A binder for this site on the putative restriction endonuclease domain-containing protein of Clostridium neonatale faces two chemical tasks: pairing with the backbone of an exposed strand, and fitting a neighbouring surface that mixes aromatic, aliphatic and charged side chains. Every structure and binding outcome here is computed rather than measured.

Target: MLLNKIESLLSKNFIINPSTSYLEQINFFDTIIEIVTDNKNNKCYTEKLFLYDKLKVKEYWIIDFNKNHIFIYKLPKDNFDLQIYDLDDDLKTTITKKLQIDI

Starting minibinder: VLARYTYVGPDYRATVEVYDADEPNQRRIRHRAIPKGAPDSPENELEANAILEPDGSTVVGVQDADDSIRIVRFRPGKPPEEKSFAAYLAEPDQ

The predicted pose of the binder on its target:
């Protein structure tokens, strides 16, 4: 089912690792994606999460290739605020190819 | 539901529920924060978000009217811990 969510994402407006210059236009995007590749806690899990919630972002994904999971936040909330998917090597390869990410 | 954690503080109640997967490789978390004395209903929910820590603890950040954030950390077998967002971010190794 994660692959179905990725196909749905690809059919909509999304942005990966948006710069601060996009914050005034952030609601144009259906989904905001932050990519994490190091082993440290970073602002994606804390300050950015609350920022995007305050800005009324619809969906926020954290794709963490270091910790091997994806966090999907539905903002504003539905029945489940956070869905977490664990990643194996095949999923990581598929995701990087579909999203055209160089990590 | 695999687990439910509840915090009752001076200003609000916070609840975290951890659910079983209904898909492969999935975990689901639901949270709520309700002002003290208010009915437990969607229109009374405070702006809040869940943070999952590396050790599996769940943290609920509750946003106040002045945009300040307070957090409640839920650890299995321990009492819930409340602290300011600034103090939370100052912790080593989150």
């Amino acid at each position: 089912m994660l692959l179905n969510k990725i196909e749905s994402l690809l059919s909509k407006n999304f942005i990966i690792n948006p710069s601060t210059s996009y914050l005034e236009q952030i609601n144009f995007f259906d989904t905001i994606i932050e990519i994490v590749t190091d082993n440290k806690n970073n602002k994606c899990y804390t300050e950015k999460l609350f920022l995007y919630d305050k800005l009324k972002v619809k969906e926020y994904w954290i794709i963490d290739f270091n910790k091997n999971h994806i966090f999907i936040y539905k903002l504003p909330k539905d029945n489940f605020d956070l869905q977490i998917y664990d990643l194996d090597d095949d999923l990581k390869t598929t995701i990087t190819k579909k999203l055209q990410i160089d990590i | 539901v695999l687990a439910r954690y509840t915090y009752v503080g001076p200003d609000y109640r916070a609840t975290v529920e951890v659910y079983d997967a209904d898909e492969p490789n999935q975990r689901r978390i639901r949270h709520r924060a309700i002002p003290k004395g208010a009915p437990d209903s969607p229109e009374n929910e405070l702006e809040a978000n869940a943070i999952l820590e590396p050790d599996g603890s769940t943290v609920v950040g509750v946003q106040d009217a002045d945009d300040s954030i307070r957090i409640v950390r839920f650890r299995p077998g321990k009492p819930p811990e409340e602290k300011s967002f600034a103090a939370y971010l100052a912790e080593p190794d989150q």

Substitutions are always in the binder, and each round modifies the parent, the best design so far.

Is the predicted effect of R27W with Y88F on affinity enhancing, neutral or detrimental? Strongly detrimental. Binder R27 pairs backbones with target I84 and forms a salt bridge to target D86, which tryptophan cannot replace. Helical Y88 only grazes target T46. The variant has no reliable placement, so the lost charge is only a suspect.

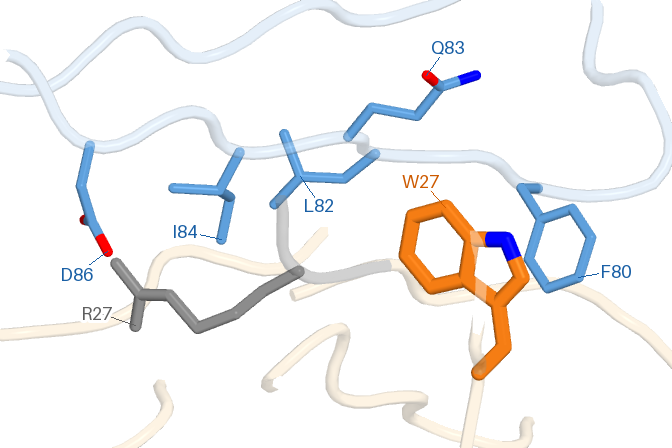
R27W overlaid on the parent's pose near target I84 and D86, with old side chains gray, new ones orange and target residues blue. In every panel, a dashed line is a polar contact in that particular model; the description keeps to bonds found in a majority of the models.

Are Y19F, E23R and F85M together predicted to harm binding? Yes, severely. Binder Y19 touches target F80, loop residue E23 hydrogen-bonds to target Y85, and helical F85 rests against target T46 and F50. Reversing the charge at 23 may break that bond, but the three effects cannot be separated.

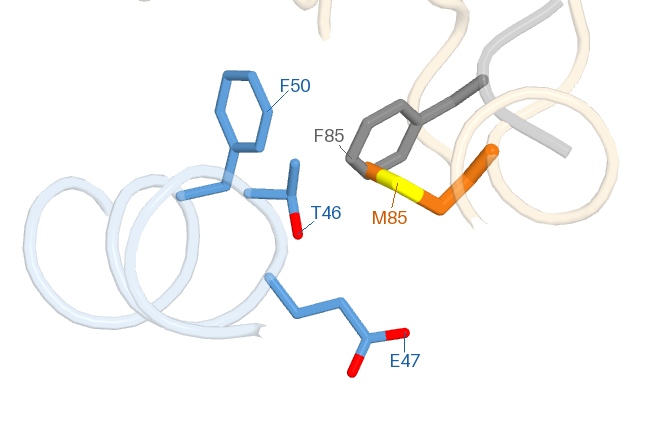
F85M beside target T46, E47 and F50.

Would an L52F, F85L variant be expected to outcompete the parent? No, plausibly it would lose. Binder L52 sits on a strand against target F71 and I84, where a ring may be too bulky, while leucine at 85 offers target F50 less surface.

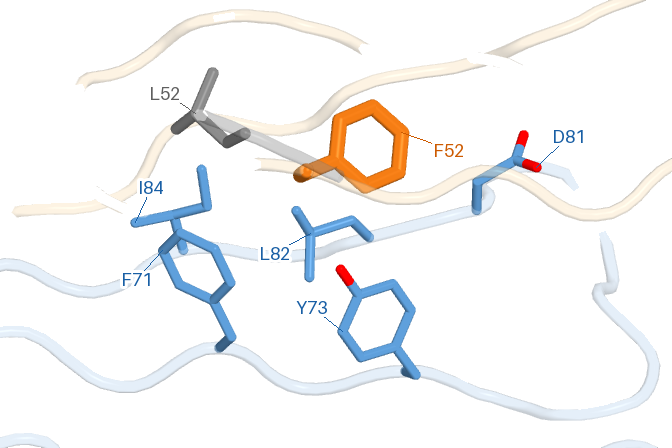
L52F near target F71, L82 and I84.

How should N49P with A86D be classed for predicted affinity? Strongly detrimental. Binder N49 lies against target L49 and F50 and hydrogen-bonds to target D53. Proline removes that side-chain bond and may distort the strand; helical A86 has no lasting target contact.

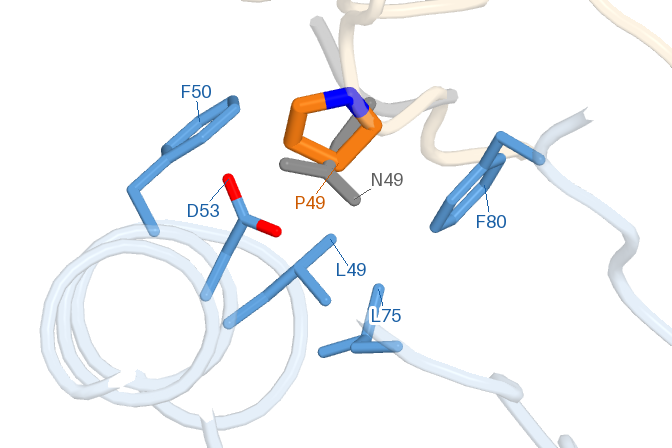
N49P near target L49, F50 and D53.

Is V62I with K83R deleterious to modelled binding? Yes, markedly. Neither of these binder strand residues touches the target consistently, and both substitutions are conservative. The contacts do not explain the loss.

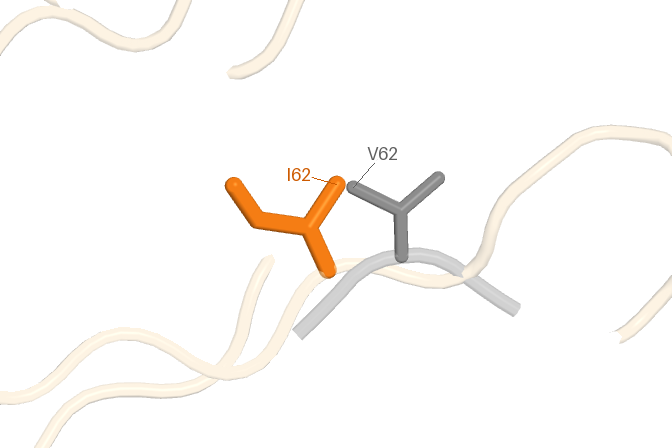
V62I overlaid on the parent's pose, with no target residue close enough to draw.

Would I69T with D93N beat the parent in prediction? No, it would lose by a wide margin. Binder I69 reaches from its strand to target F50, and smaller, polar threonine may cover that ring poorly. Loop residue D93 has no steady partner.

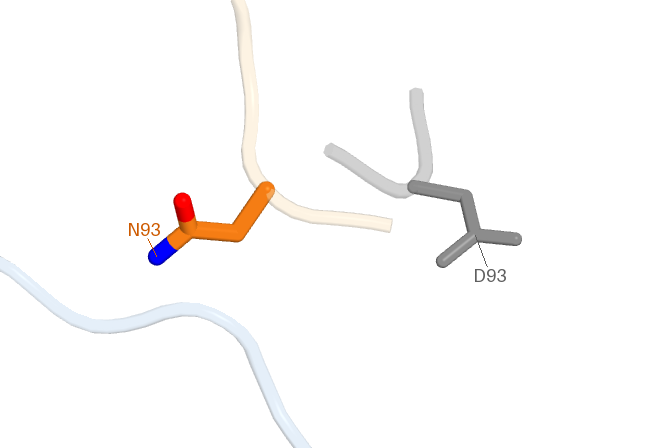
D93N overlaid on the parent's pose, with no target residue in drawing range.

Do N25A and F85L raise, preserve or lower computed affinity? They lower it. Binder loop residue N25 leans on target D86 and bonds to it backbone to backbone. Alanine could keep that bond but may favor another loop shape. F85L is now in two losing variants, though never alone.

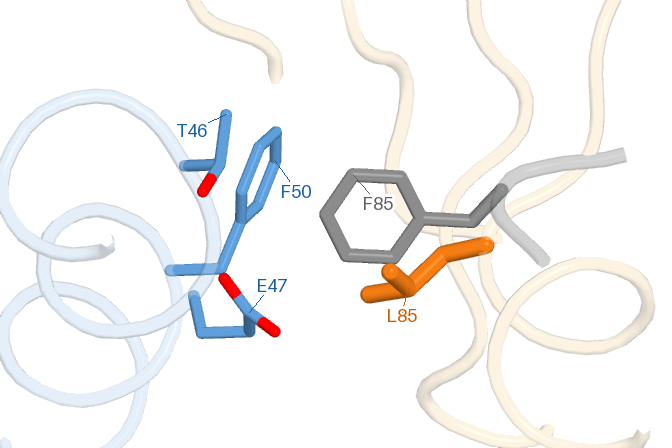
F85L overlaid on the parent's pose beside target T46, E47 and F50.

Is N25V with Q63V predicted to be deleterious? Yes. Like alanine, valine may suit the binder's loop beside target D86 less well than asparagine does. Binder Q63 only skims target F50, D53 and K54, and its share of the loss is unknown.

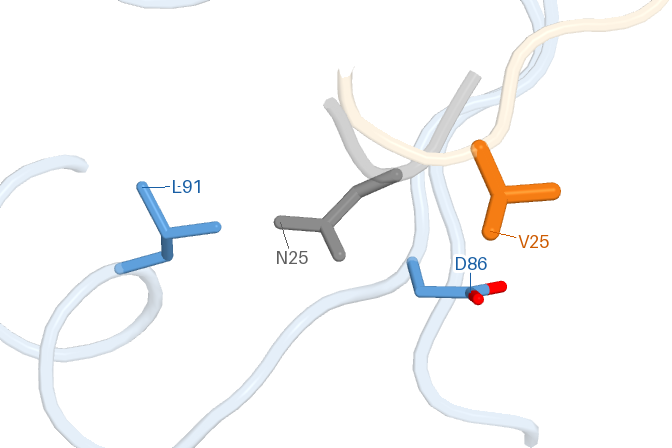
N25V near target D86 and L91.

Would R27K with R28K be expected to displace the parent? No, it would fall far behind. The binder's arginines meet target D86 and F80, respectively. Lysine keeps the charge, so the flat guanidinium group, with its reach and multiple hydrogen-bond donors, may matter at one or both positions.

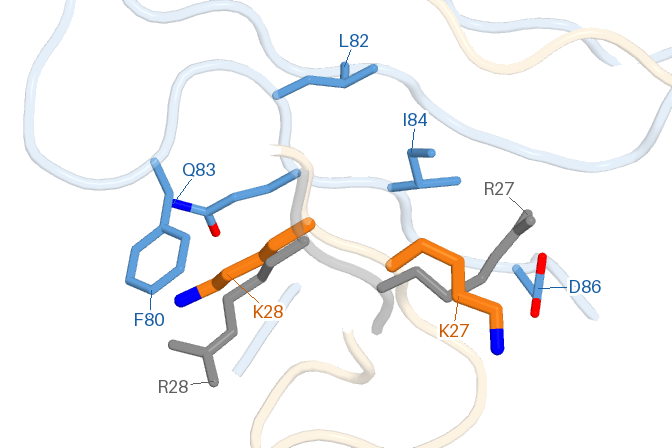
R27K and R28K overlaid on the parent's pose near target F80, I84 and D86.

Is E47P with N49F enhancing, neutral or detrimental in the model? Enhancing, and this variant becomes the parent. Binder loop residue E47 sits near the like-charged target D53; proline removes that charge and touches target F50. Binder F49 trades a hydrogen bond to target D53 for contact with target Y45 and T46, still touching F50. Relieved repulsion and nonpolar burial plausibly outweigh losses elsewhere, including the salt bridge from binder D67 to target K54.

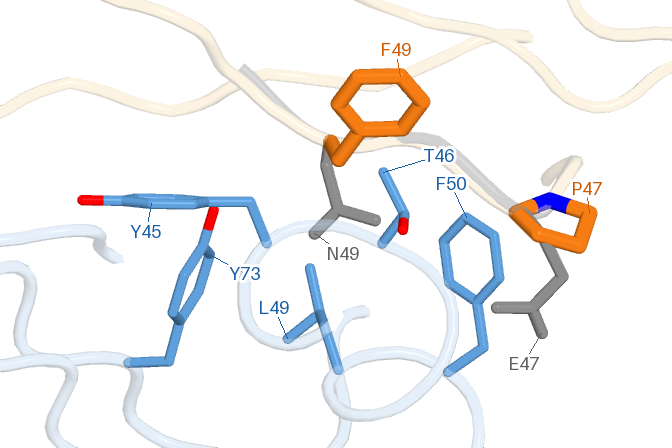
E47P and N49F near target Y45, T46 and F50, with the old binder overlaid on the new pose.

Does R27K with F85V damage predicted binding? Yes, badly. Binder F85 has no steady contact in this parent, whereas R27 still bridges to target D86. Suspicion falls again on position 27, although valine could also unsettle the binder's helix.

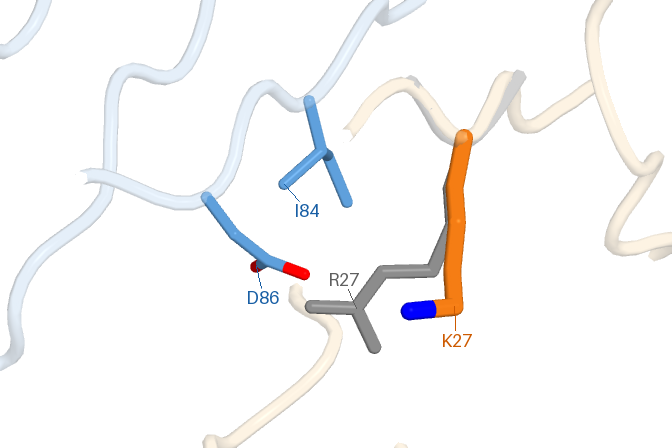
R27K beside target I84 and D86.

Would E23W with Q26L outcompete the parent in the model? No, it would trail badly. Binder E23 and Q26 both hydrogen-bond to target Y85, and E23 now also bonds to the backbone of target M1. Nonpolar replacements probably forfeit this network, and the variant finds no dependable binding position.

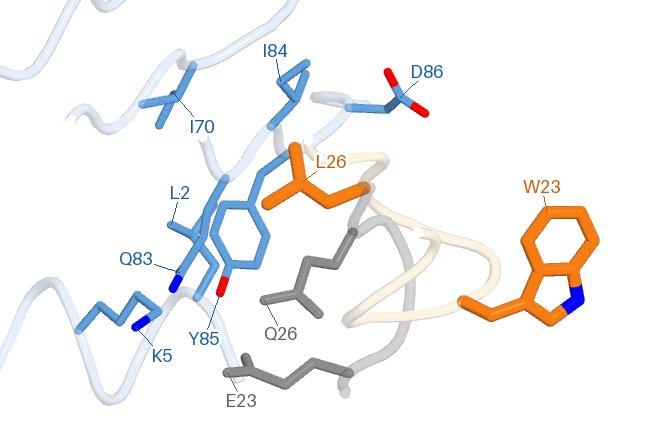
E23W and Q26L overlaid on the parent's pose near target L2, Q83 and Y85.

What is the predicted effect of H31F, A50I and Q63I together? Enhancing, and all three are carried forward. Binder strand residues H31 and A50 hardly reach the target in the parent. Now F31 lies against target Y73 and F80, and I50 against target F71, while I63 meets target F50 as glutamine did. Fuller coverage of the aromatic patch is a likely reason, though no substitution is isolated.

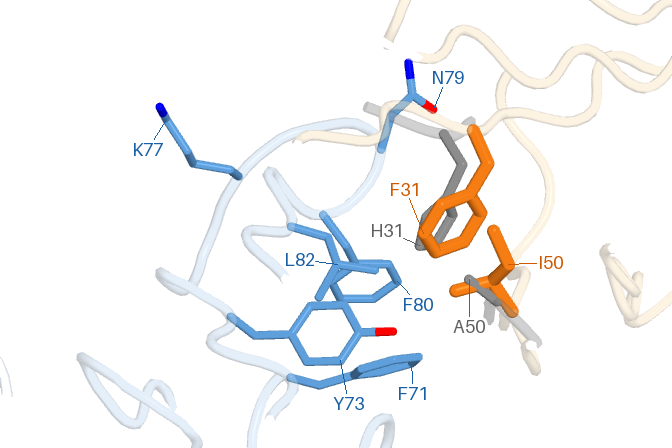
H31F and A50I among target F71, Y73, F80 and L82.

Is R32N with I63A deleterious to computed binding? No, it is advantageous, and gives the new parent. Binder position 32 has no steady target contact before or after. Alanine at 63 still touches target F50, and binder F85 regains target T46. A smaller residue may let the surfaces settle together, but the contacts leave the cause uncertain.

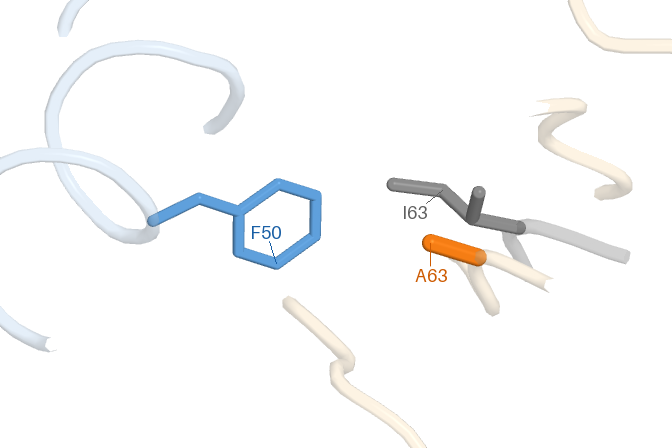
I63A beside target F50.

Would N25Y, A48L and F85E together be expected to beat the parent? No, they would lose heavily. Tyrosine may disturb the binder's loop at target D86, leucine adds bulk where binder A48 just brushes target L49, F50 and F80, and glutamate brings charge to the contact with target T46. Any could be responsible.

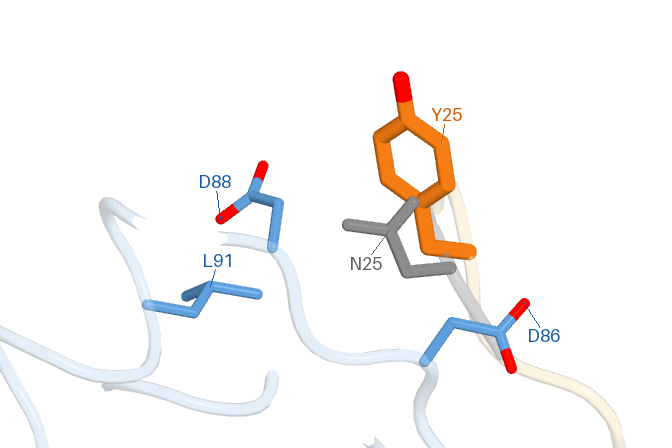
N25Y near target D86, D88 and L91.

How do E23K, L52P and F85R affect predicted affinity? They are strongly detrimental. Lysine cannot accept the hydrogen bonds binder E23 makes with target M1 and Y85, proline may kink the binder's strand over target F71 and I84, and arginine puts charge beside target T46. With no trustworthy complex, these remain inferences.

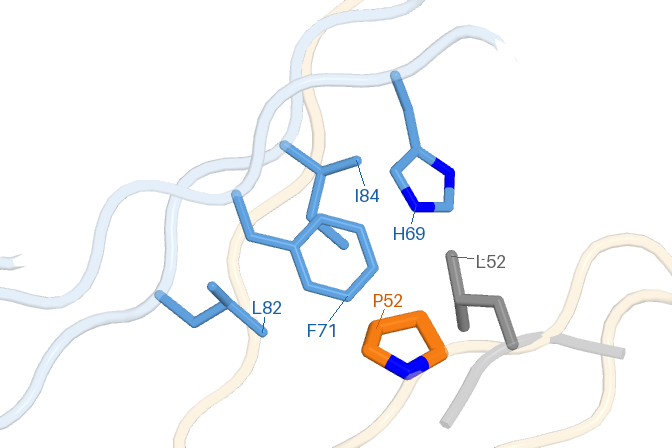
L52P near target H69, F71 and I84.

The best design overall carries H31F, R32N, E47P, N49F, A50I and Q63A. It is predicted to bind far better than the starting design, through a confidently modelled interface.

Best design: VLARYTYVGPDYRATVEVYDADEPNQRRIRFNAIPKGAPDSPENELPAFIILEPDGSTVVGVADADDSIRIVRFRPGKPPEEKSFAAYLAEPDQ

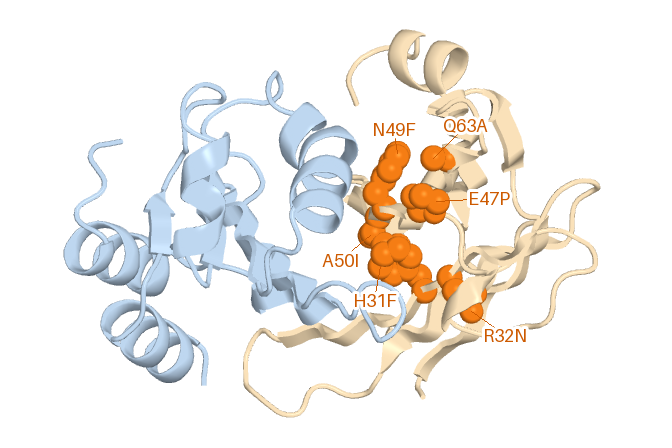
The whole final complex, with the target pale blue, the binder pale orange and side chains that differ from the start as orange spheres.

The predictions favor a binder whose N25, R27 and I29 pair backbones with target D86, I84 and L82. Polar side chains suit this edge: arginine at 27 for target D86, and E23 and Q26 for target Y85. The neighbouring surface favors nonpolar cover, with binder F31, I50 and L52 over target F71, Y73, F80, L82 and I84, and binder P47, F49, a small A63 and F85 around target T46 and F50.

Because substitutions always come in groups, the cautions are provisional. The models disfavor replacing binder E23, N25, R27, L52 or F85, putting proline at strand positions 49 or 52, and leaving an acidic side chain near target D53.